# Mutational analysis of a minibinder designed against ThiS

The target was the thiamine biosynthesis protein ThiS from Propionibacteriaceae.

Target sequence: MRMQITFNGEPATVPDGSTIADLLEQLELSGKGLAVAVDGSVAVPSQWATTTIPEGAELEVLRPMQGG

Starting binder sequence: MTLEEAFERLFQQLLPYLTPRLQRRARVALAYILREFRGVKNYDIEVELSDNLKLRAIFREDEDGVTLTLELIIKDENGVPTEKEFSVTEELFQ

This is the structural model for those sequences.
């Protein structure tokens, strides 16, 4: 029913078959400028709705911002 | 030298200032920046690595060539940038 992942270094669970988009919605992390990586590989926003999170995946979520 | 190789050289100069976990997170940030901003002429992007540390990547193109800069920006407990910055720059010719 649910699977184990690591989110920004902390253990977490998500429903089986969750996409990256589903996870971000669950965590209320929506909006532009998010960087997401699954097991060290960057997933761009166009891929979030179609990328299924693997069991035991390590996710990093960052918010790159314009500097300066 | 490629843009990726130049950033890697700069990143390696920052490694002594980062814990292994922060190194891993910074590599994800750089991978995102290099992928998302491929072909962009000028950018200045900041990524939070921790509550008190940001990584900043600056790409500038001018008549002399291309410059790349990586900076570590340290913030205090309130999120206010301190004056402790480390900056390394690489110059590339086009």
């Amino acid at each position: 029913m649910r699977m184990q992942i690591t989110f920004n270094g902390e253990p977490a669970t998500v429903p089986d078959g969750s996409t990256i988009a589903d996870l971000l919605e669950q965590l209320e992390l929506s909006g532009k400028g998010l960087a997401v990586a699954v097991d060290g590989s960057v997933a761009v926003p166009s891929q979030w709705a179609t990328t299924t999170i693997p069991e035991g995946a390590e996710l990093e979520v960052l918010r790159p911002m314009q500097g300066g | 030298m490629t843009l990726e190789e130049a950033f890697e050289r700069l990143f390696q100069q920052l490694l002594p200032y980062l814990t292994p976990r922060l190194q891993r997170r910074a590599r994800v940030a750089l991978a995102y920046i290099l992928r998302e901003f491929r072909g962009v002429k000028n950018y200045d992007i900041e990524v939070e690595l921790s509550d008190n540390l940001k990584l900043r990547a600056i790409f500038r193109e001018d008549e002399d060539g291309v410059t790349l800069t990586l900076e570590l920006i340290i913030k205090d407990e309130n999120g206010v940038p301190t004056e402790k910055e480390f900056s390394v720059t690489e110059e590339l010719f086009q």

All structures and effects on binding were computed, not measured, and are at most plausible estimates.

## 1. p.Arg56Pro

The starting design served as the first reference. Binder Arg56, in strand 2, only grazed target Gly68 and was replaced with proline. Predicted affinity was maintained, and the reference was kept. Pro56 made no persistent target contact, and binder Asp44 stopped packing against target Gly67, apparently at little cost.

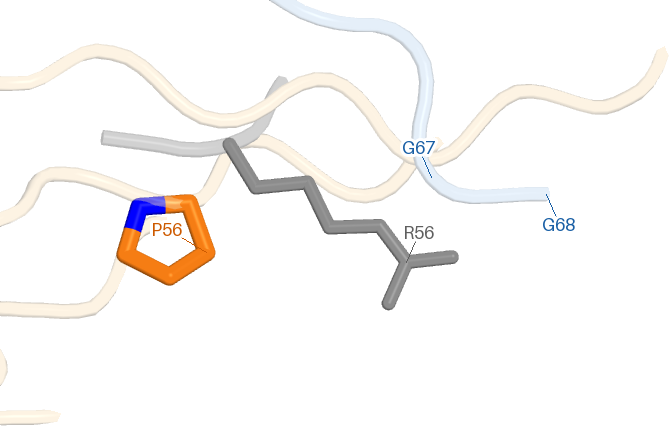
Binder mutation p.Arg56Pro near target Gly67 and Gly68, with the old side chain in gray, the new one in orange and target residues in blue. These views use one predicted model apiece and draw its polar contacts as dashes; the text counts only contacts that most of the models share.

## 2. p.Val47Arg

Binder Val47, in strand 1, rested against target Leu62 and Pro64 and was changed to arginine. The variant was predicted to bind worse than the reference and was dropped. No reliable binding arrangement emerged. A long, charged side chain was probably a poor substitute for compact valine on this nonpolar patch.

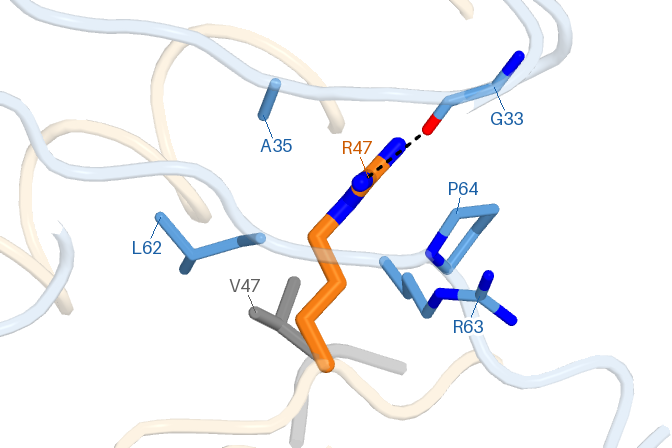
Binder p.Val47Arg with target Ala35, Leu62, Arg63 and Pro64.

## 3. p.Ser50Thr

Threonine replaced binder Ser50, a strand 1 residue without lasting target contacts. With this mutation present, the binder's modelled hold loosened greatly, and serine was retained. The complex could not be modelled with confidence. The contacts did not explain why one added methyl group was so costly.

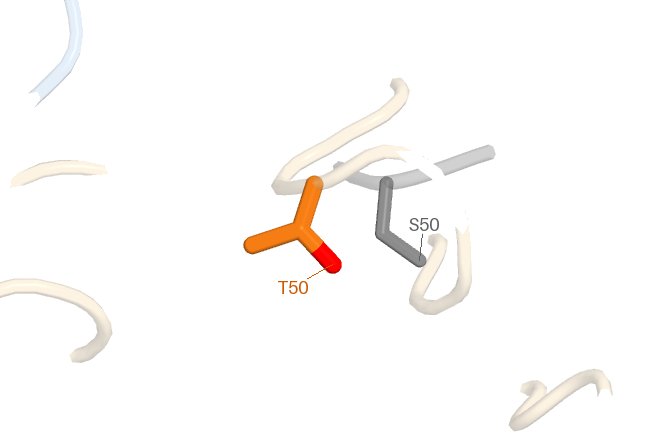
Binder p.Ser50Thr, with no target residue close enough to be shown.

## 4. p.Tyr32Arg

Binder Tyr32, in helix 2, lay against target Ala35 and Pro64 and was mutated to arginine. The prediction classed this variant as strongly affinity-reducing, and it was discarded. Its placement on the target was uncertain. Alanine and proline offer a nonpolar surface that an aromatic ring presumably covered better than a flexible, charged chain.

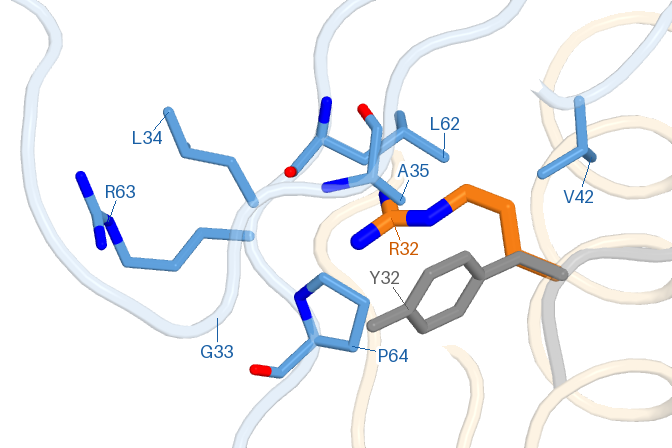
Binder p.Tyr32Arg, superimposed on the reference pose, with target Ala35, Val42, Leu62 and Pro64.

## 5. p.Ile45Asn

Binder Ile45, which packed from strand 1 against target Pro64, was changed to asparagine. Predicted affinity decreased sharply relative to the reference, which stayed in place. No dependable pose was obtained. A polar amide may have weakened the hydrophobic contact with the proline or unsettled the binder's own strand.

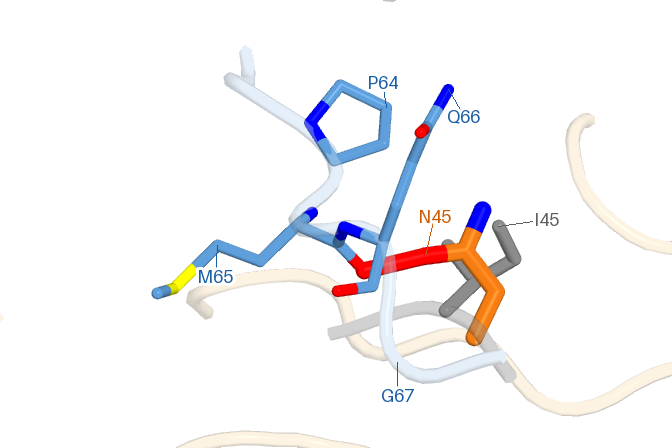
Binder p.Ile45Asn with target Pro64, Met65, Gln66 and Gly67.

## 6. p.Arg21Thr and p.Arg25Met

In binder helix 2, Arg21 became threonine and Arg25 became methionine. The former had hydrogen-bonded to the backbone of target Asn8, while the latter had formed a salt bridge with target Glu60 and touched target Leu62. The computed call was worse binding, so neither mutation was kept.

Thr21 only brushed target Asn8 and Gly9, and Met25 lay against target Asn8 and Leu62. Packing seemingly failed to replace the lost polar interactions, although the two mutations' effects could not be separated.

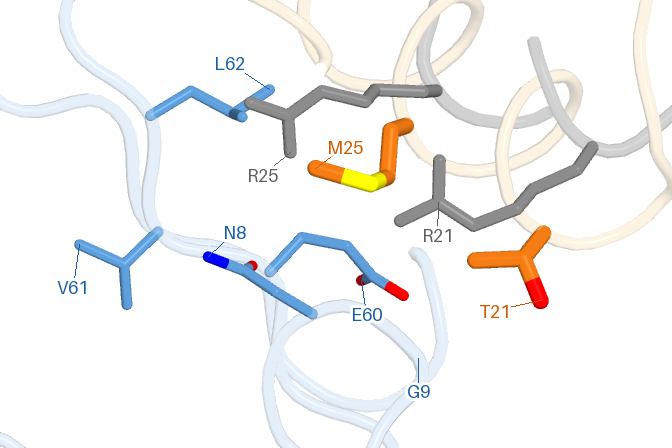
Binder p.Arg21Thr and p.Arg25Met with target Asn8, Gly9, Glu60 and Leu62.

## 7. p.Glu46Gln

Glutamine replaced binder Glu46, which shared a backbone hydrogen bond with target Met65 from strand 1 and packed against target Gly67. The binder's grip was predicted to hold, and the reference was unchanged. Gln46 kept the hydrogen bond but lost the packing. The main chain therefore seemed to matter more here than the negative charge.

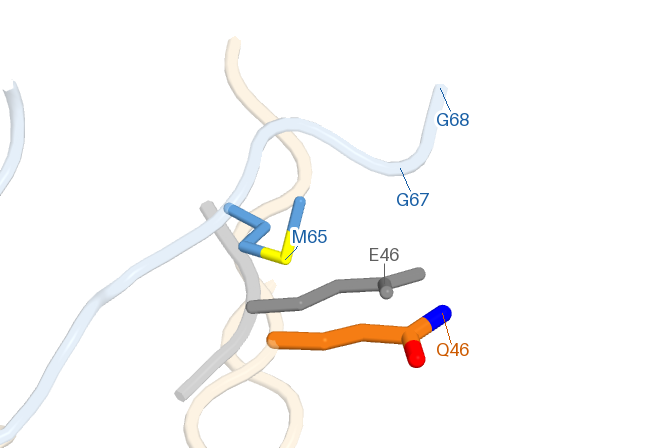
Binder p.Glu46Gln with target Met65, Gly67 and Gly68.

## 8. p.Tyr32Trp

Binder Tyr32, the helix 2 residue covering target Ala35 and Pro64, was exchanged for tryptophan. The mutation was classed as affinity-enhancing in the prediction, and this variant became the reference. Trp32 preserved both contacts and also reached target Val42. Its larger indole ring probably buried more of this hydrophobic surface.

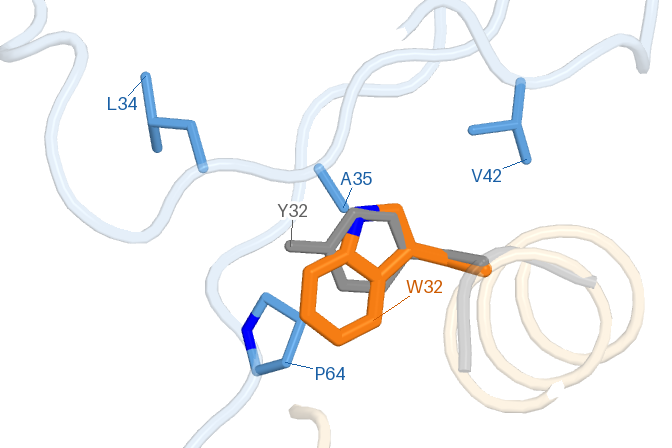
Binder p.Tyr32Trp with target Leu34, Ala35, Val42 and Pro64.

## 9. p.Arg21Tyr

Binder Arg21, which in the new reference rested on target Gly9, was mutated to tyrosine. Predicted affinity increased, and the variant, carrying Tyr21 and Trp32, became the reference.

Tyr21 hydrogen-bonded to the backbone of target Asn8 and Gly9 and to target Glu60, while also packing against these residues. Binder Val28 gained a contact with target Gly40. A rigid ring tipped with a hydroxyl likely suited this site because it could both cover the target loop and engage nearby polar groups.

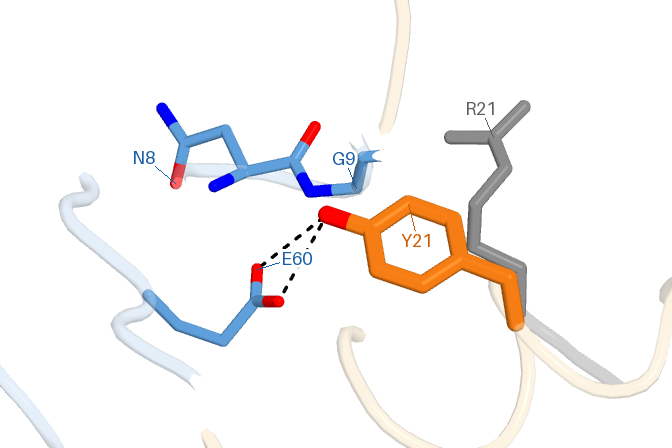
Binder p.Arg21Tyr with target Asn8, Gly9 and Glu60.

## 10. p.Lys54Trp

Binder Lys54, in strand 2, had no stable target contact and was replaced with tryptophan. The call was much worse predicted binding, and lysine stayed. Trp54 reached target Met65, but binder Tyr21 lost its hydrogen bond to target Gly9, and neither binder Tyr21 nor Arg25 still packed against target Glu60. The bulky ring may have gained its contact by shifting the binder away from more valuable ones.

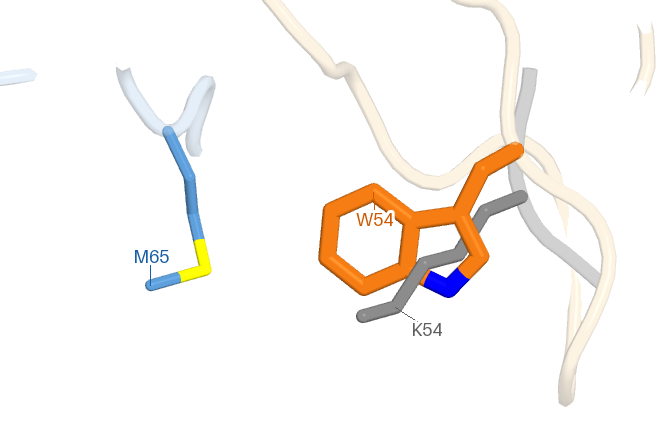
Binder p.Lys54Trp with target Met65.

## 11. p.Arg24His and p.Arg25Tyr

Histidine and tyrosine replaced binder Arg24 and Arg25, respectively, in helix 2. In the reference, Arg24 formed a salt bridge with target Glu58. Arg25 formed one with target Glu60, packed against target Glu60 and Leu62, and hydrogen-bonded to target Asn8 and the backbone of target Val61.

With both mutations present, the modelled hold loosened markedly, and the pair was rejected. The binder could not be placed reliably. Removing positive charges opposite the target's glutamates was a plausible cause, but neither mutation was tested alone.

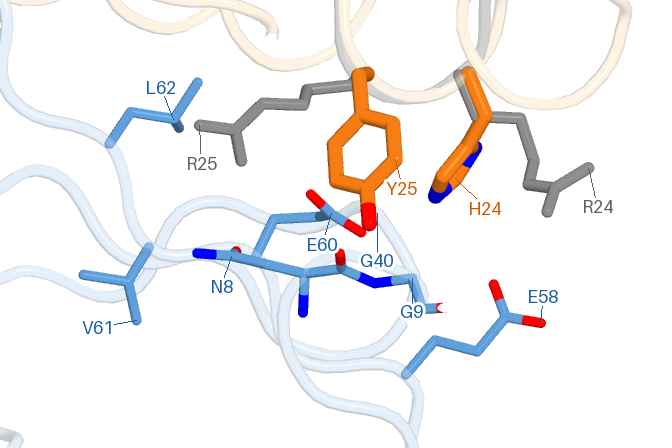
Binder p.Arg24His and p.Arg25Tyr, superimposed on the reference pose, with target Asn8, Glu58, Glu60, Val61 and Leu62.

## 12. p.Arg25Tyr and p.Ile45Asn

Tyrosine replaced binder Arg25, the salt-bridge partner of target Glu60, and asparagine replaced binder Ile45, which in this reference only skimmed target Pro64 through Gly67. The variant was classed as severely reducing predicted affinity and was not carried forward. It yielded no trustworthy pose. Because p.Ile45Asn alone had been very damaging in variant 5, the result said little about Tyr25 itself.

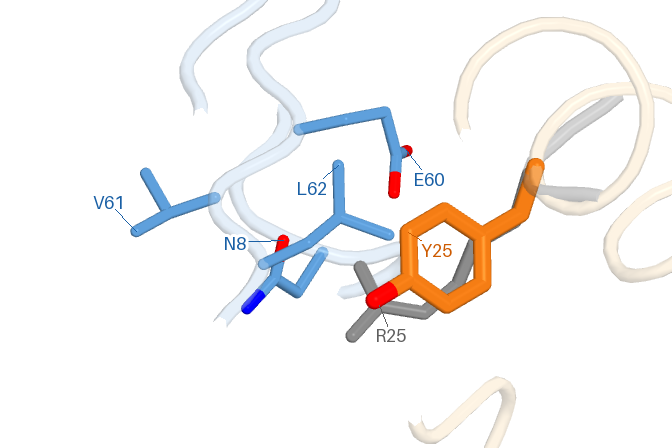
Binder p.Arg25Tyr, superimposed on the reference pose, with target Asn8, Glu60, Val61 and Leu62.

## 13. p.Tyr21Asp

Binder Tyr21, which packed against and hydrogen-bonded to target Asn8, Gly9 and Glu60, was changed to aspartate. Computed affinity decreased steeply, and the reference stood. The resulting complex was too uncertain for contacts to be assigned. Aspartate lacked the ring's reach and surface, and its charge may have been repelled by target Glu60.

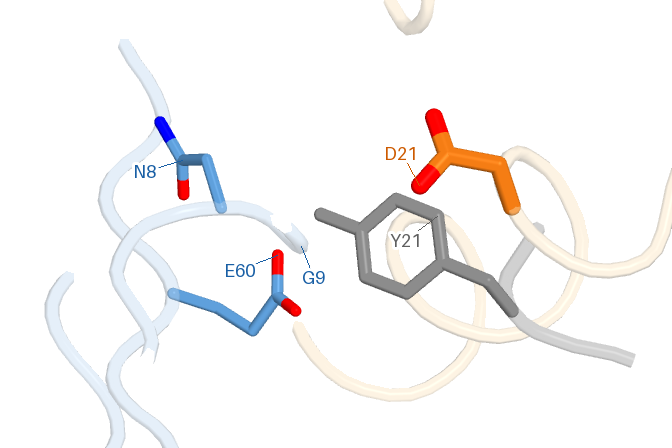
Binder p.Tyr21Asp with target Asn8, Gly9 and Glu60.

## 14. p.Val28Ile

Binder Val28, in helix 2, sat against target Ala37, Gly40, Glu60 and Leu62 and was enlarged to isoleucine. The prediction called no appreciable difference in binding, so valine was kept. Ile28 retained these contacts except that with target Leu62. The site appeared to accept a slightly larger branched side chain without benefiting from it.

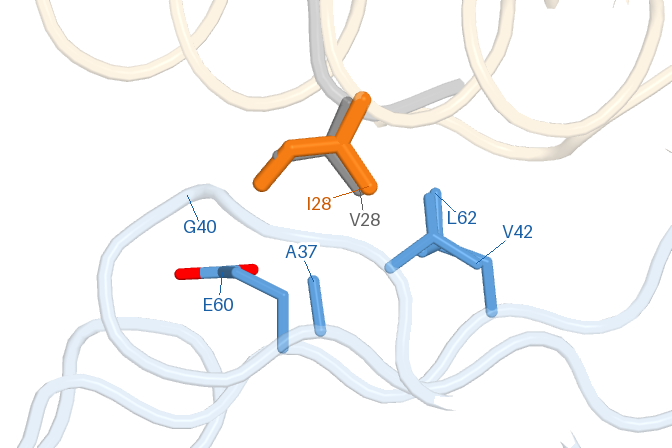
Binder p.Val28Ile with target Ala37, Gly40, Val42, Glu60 and Leu62.

## 15. p.Asp44Leu

Leucine replaced binder Asp44, a strand 1 residue that touched target Gly67 and shared a backbone hydrogen bond with it. With leucine present, the binder's hold was expected to loosen, and the mutation was dropped.

Leu44 kept both local interactions. However, binder Arg25 lost its packing against target Glu60 and its hydrogen bond to target Val61, and binder Val28 lost contact with target Gly40. These distant changes suggested a shift in the binder's seating, for which the local contacts gave no reason.

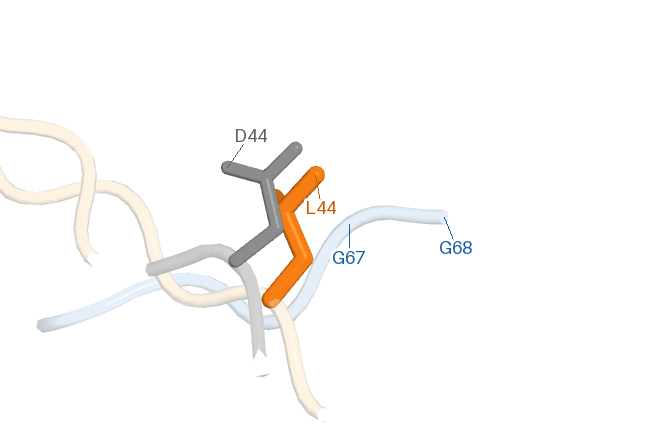
Binder p.Asp44Leu with target Gly67 and Gly68.

## 16. p.Tyr21Phe and p.Glu46Arg

Binder Tyr21, hydrogen-bonded to target Asn8, Gly9 and Glu60, became phenylalanine. Binder Glu46, which paired with the backbone of target Met65 and touched target Gly67, became arginine. The combination was predicted to be strongly affinity-reducing and was set aside.

Phe21 still lay against target Asn8 and Gly9 but made no hydrogen bonds to the target, and Arg46 kept only its backbone bond. Binder Arg24 gained a salt bridge with target Glu60. Meanwhile, binder Arg25 and Val28 lost packing against target Glu60 and Gly40, respectively, and binder Asp44 lost its backbone bond to target Gly67. The missing hydroxyl plausibly contributed, but an effect of Arg46 could not be excluded.

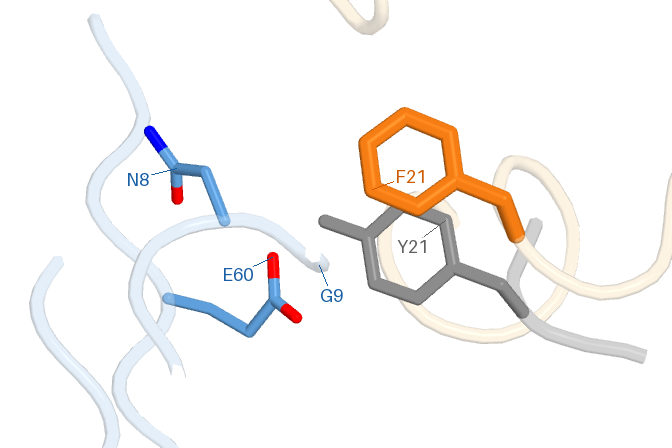
Binder p.Tyr21Phe with target Asn8, Gly9 and Glu60.

## 17. p.Thr82Glu and p.Glu83Val

In binder strand 4, Thr82 became glutamate and Glu83 became valine; neither original residue had a persistent target contact. Predicted affinity increased, and the variant became the reference. The new residues made no lasting target contact either, so the interface did not explain the gain. Valine's preference for β-strands might have helped the fold, but neither mutation was isolated.

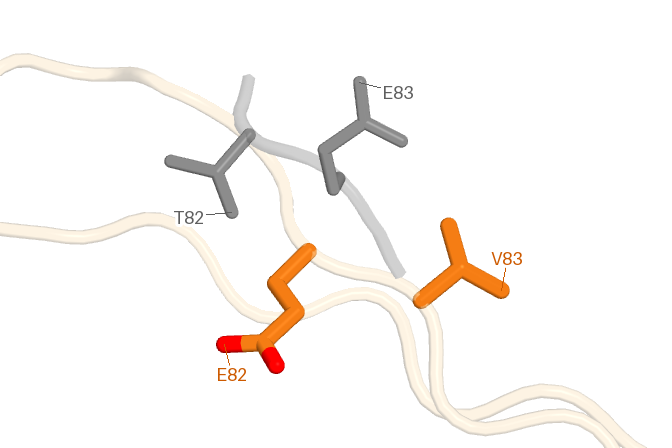
Binder p.Thr82Glu and p.Glu83Val, with the previous binder superimposed on the new pose and no target residue near enough to be shown.

## 18. p.Trp32Tyr

Binder Trp32, which covered target Ala35, Val42 and Pro64, was returned to tyrosine. The computed call was weaker binding, and tryptophan was retained. Tyr32 touched target Ala35 and Pro64 but no longer packed against target Val42. This mirrored variant 8 and supported the inference that the larger ring's extra reach was useful.

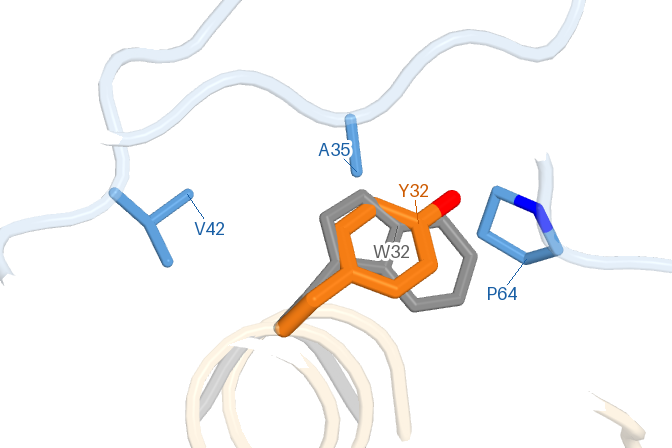
Binder p.Trp32Tyr with target Ala35, Val42 and Pro64.

## Final design and interface preferences

The best design was variant 17, which carried p.Arg21Tyr, p.Tyr32Trp, p.Thr82Glu and p.Glu83Val. It was predicted to bind far better than the starting design, and its interface was modelled with confidence.

Final binder sequence: MTLEEAFERLFQQLLPYLTPYLQRRARVALAWILREFRGVKNYDIEVELSDNLKLRAIFREDEDGVTLTLELIIKDENGVPEVKEFSVTEELFQ

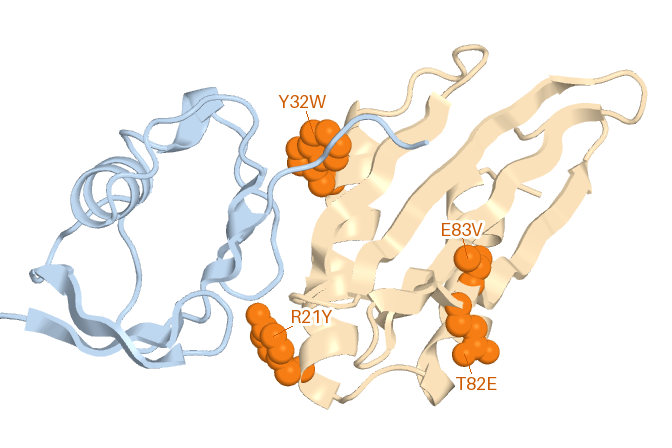
The final complex, with the target in pale blue, the binder in pale orange and side chains that differ from the start as orange spheres.

The predictions favored a binder whose helix 2 matched both the polar and nonpolar parts of ThiS. At the polar end, tyrosine was the best residue tried at binder position 21, combining packing with hydrogen bonds to target Asn8, Gly9 and Glu60. Binder Arg24 and Arg25 supplied positive charge opposite target Glu58 and Glu60, although they were only mutated in double variants. Further along, position 28 accepted valine or isoleucine against target Ala37, and position 32 favored tryptophan over tyrosine across target Ala35, Val42 and Pro64. Binder Arg35 touched target Val42 and Val44 but was never varied.

In binder strand 1, the predictions favored hydrophobic Ile45 and Val47 over the patch formed by target Leu62 and Pro64. Binder Asp44 and Glu46 held the target's tail, from Met65 to Gly67, through backbone hydrogen bonds; glutamine was tolerated at position 46, whereas leucine was disfavored at 44. The predictions argued against arginine at binder positions 32 and 47, asparagine at 45 and aspartate at 21. They also disfavored threonine at 50 and tryptophan at 54, so positions without target contacts were not necessarily free to change.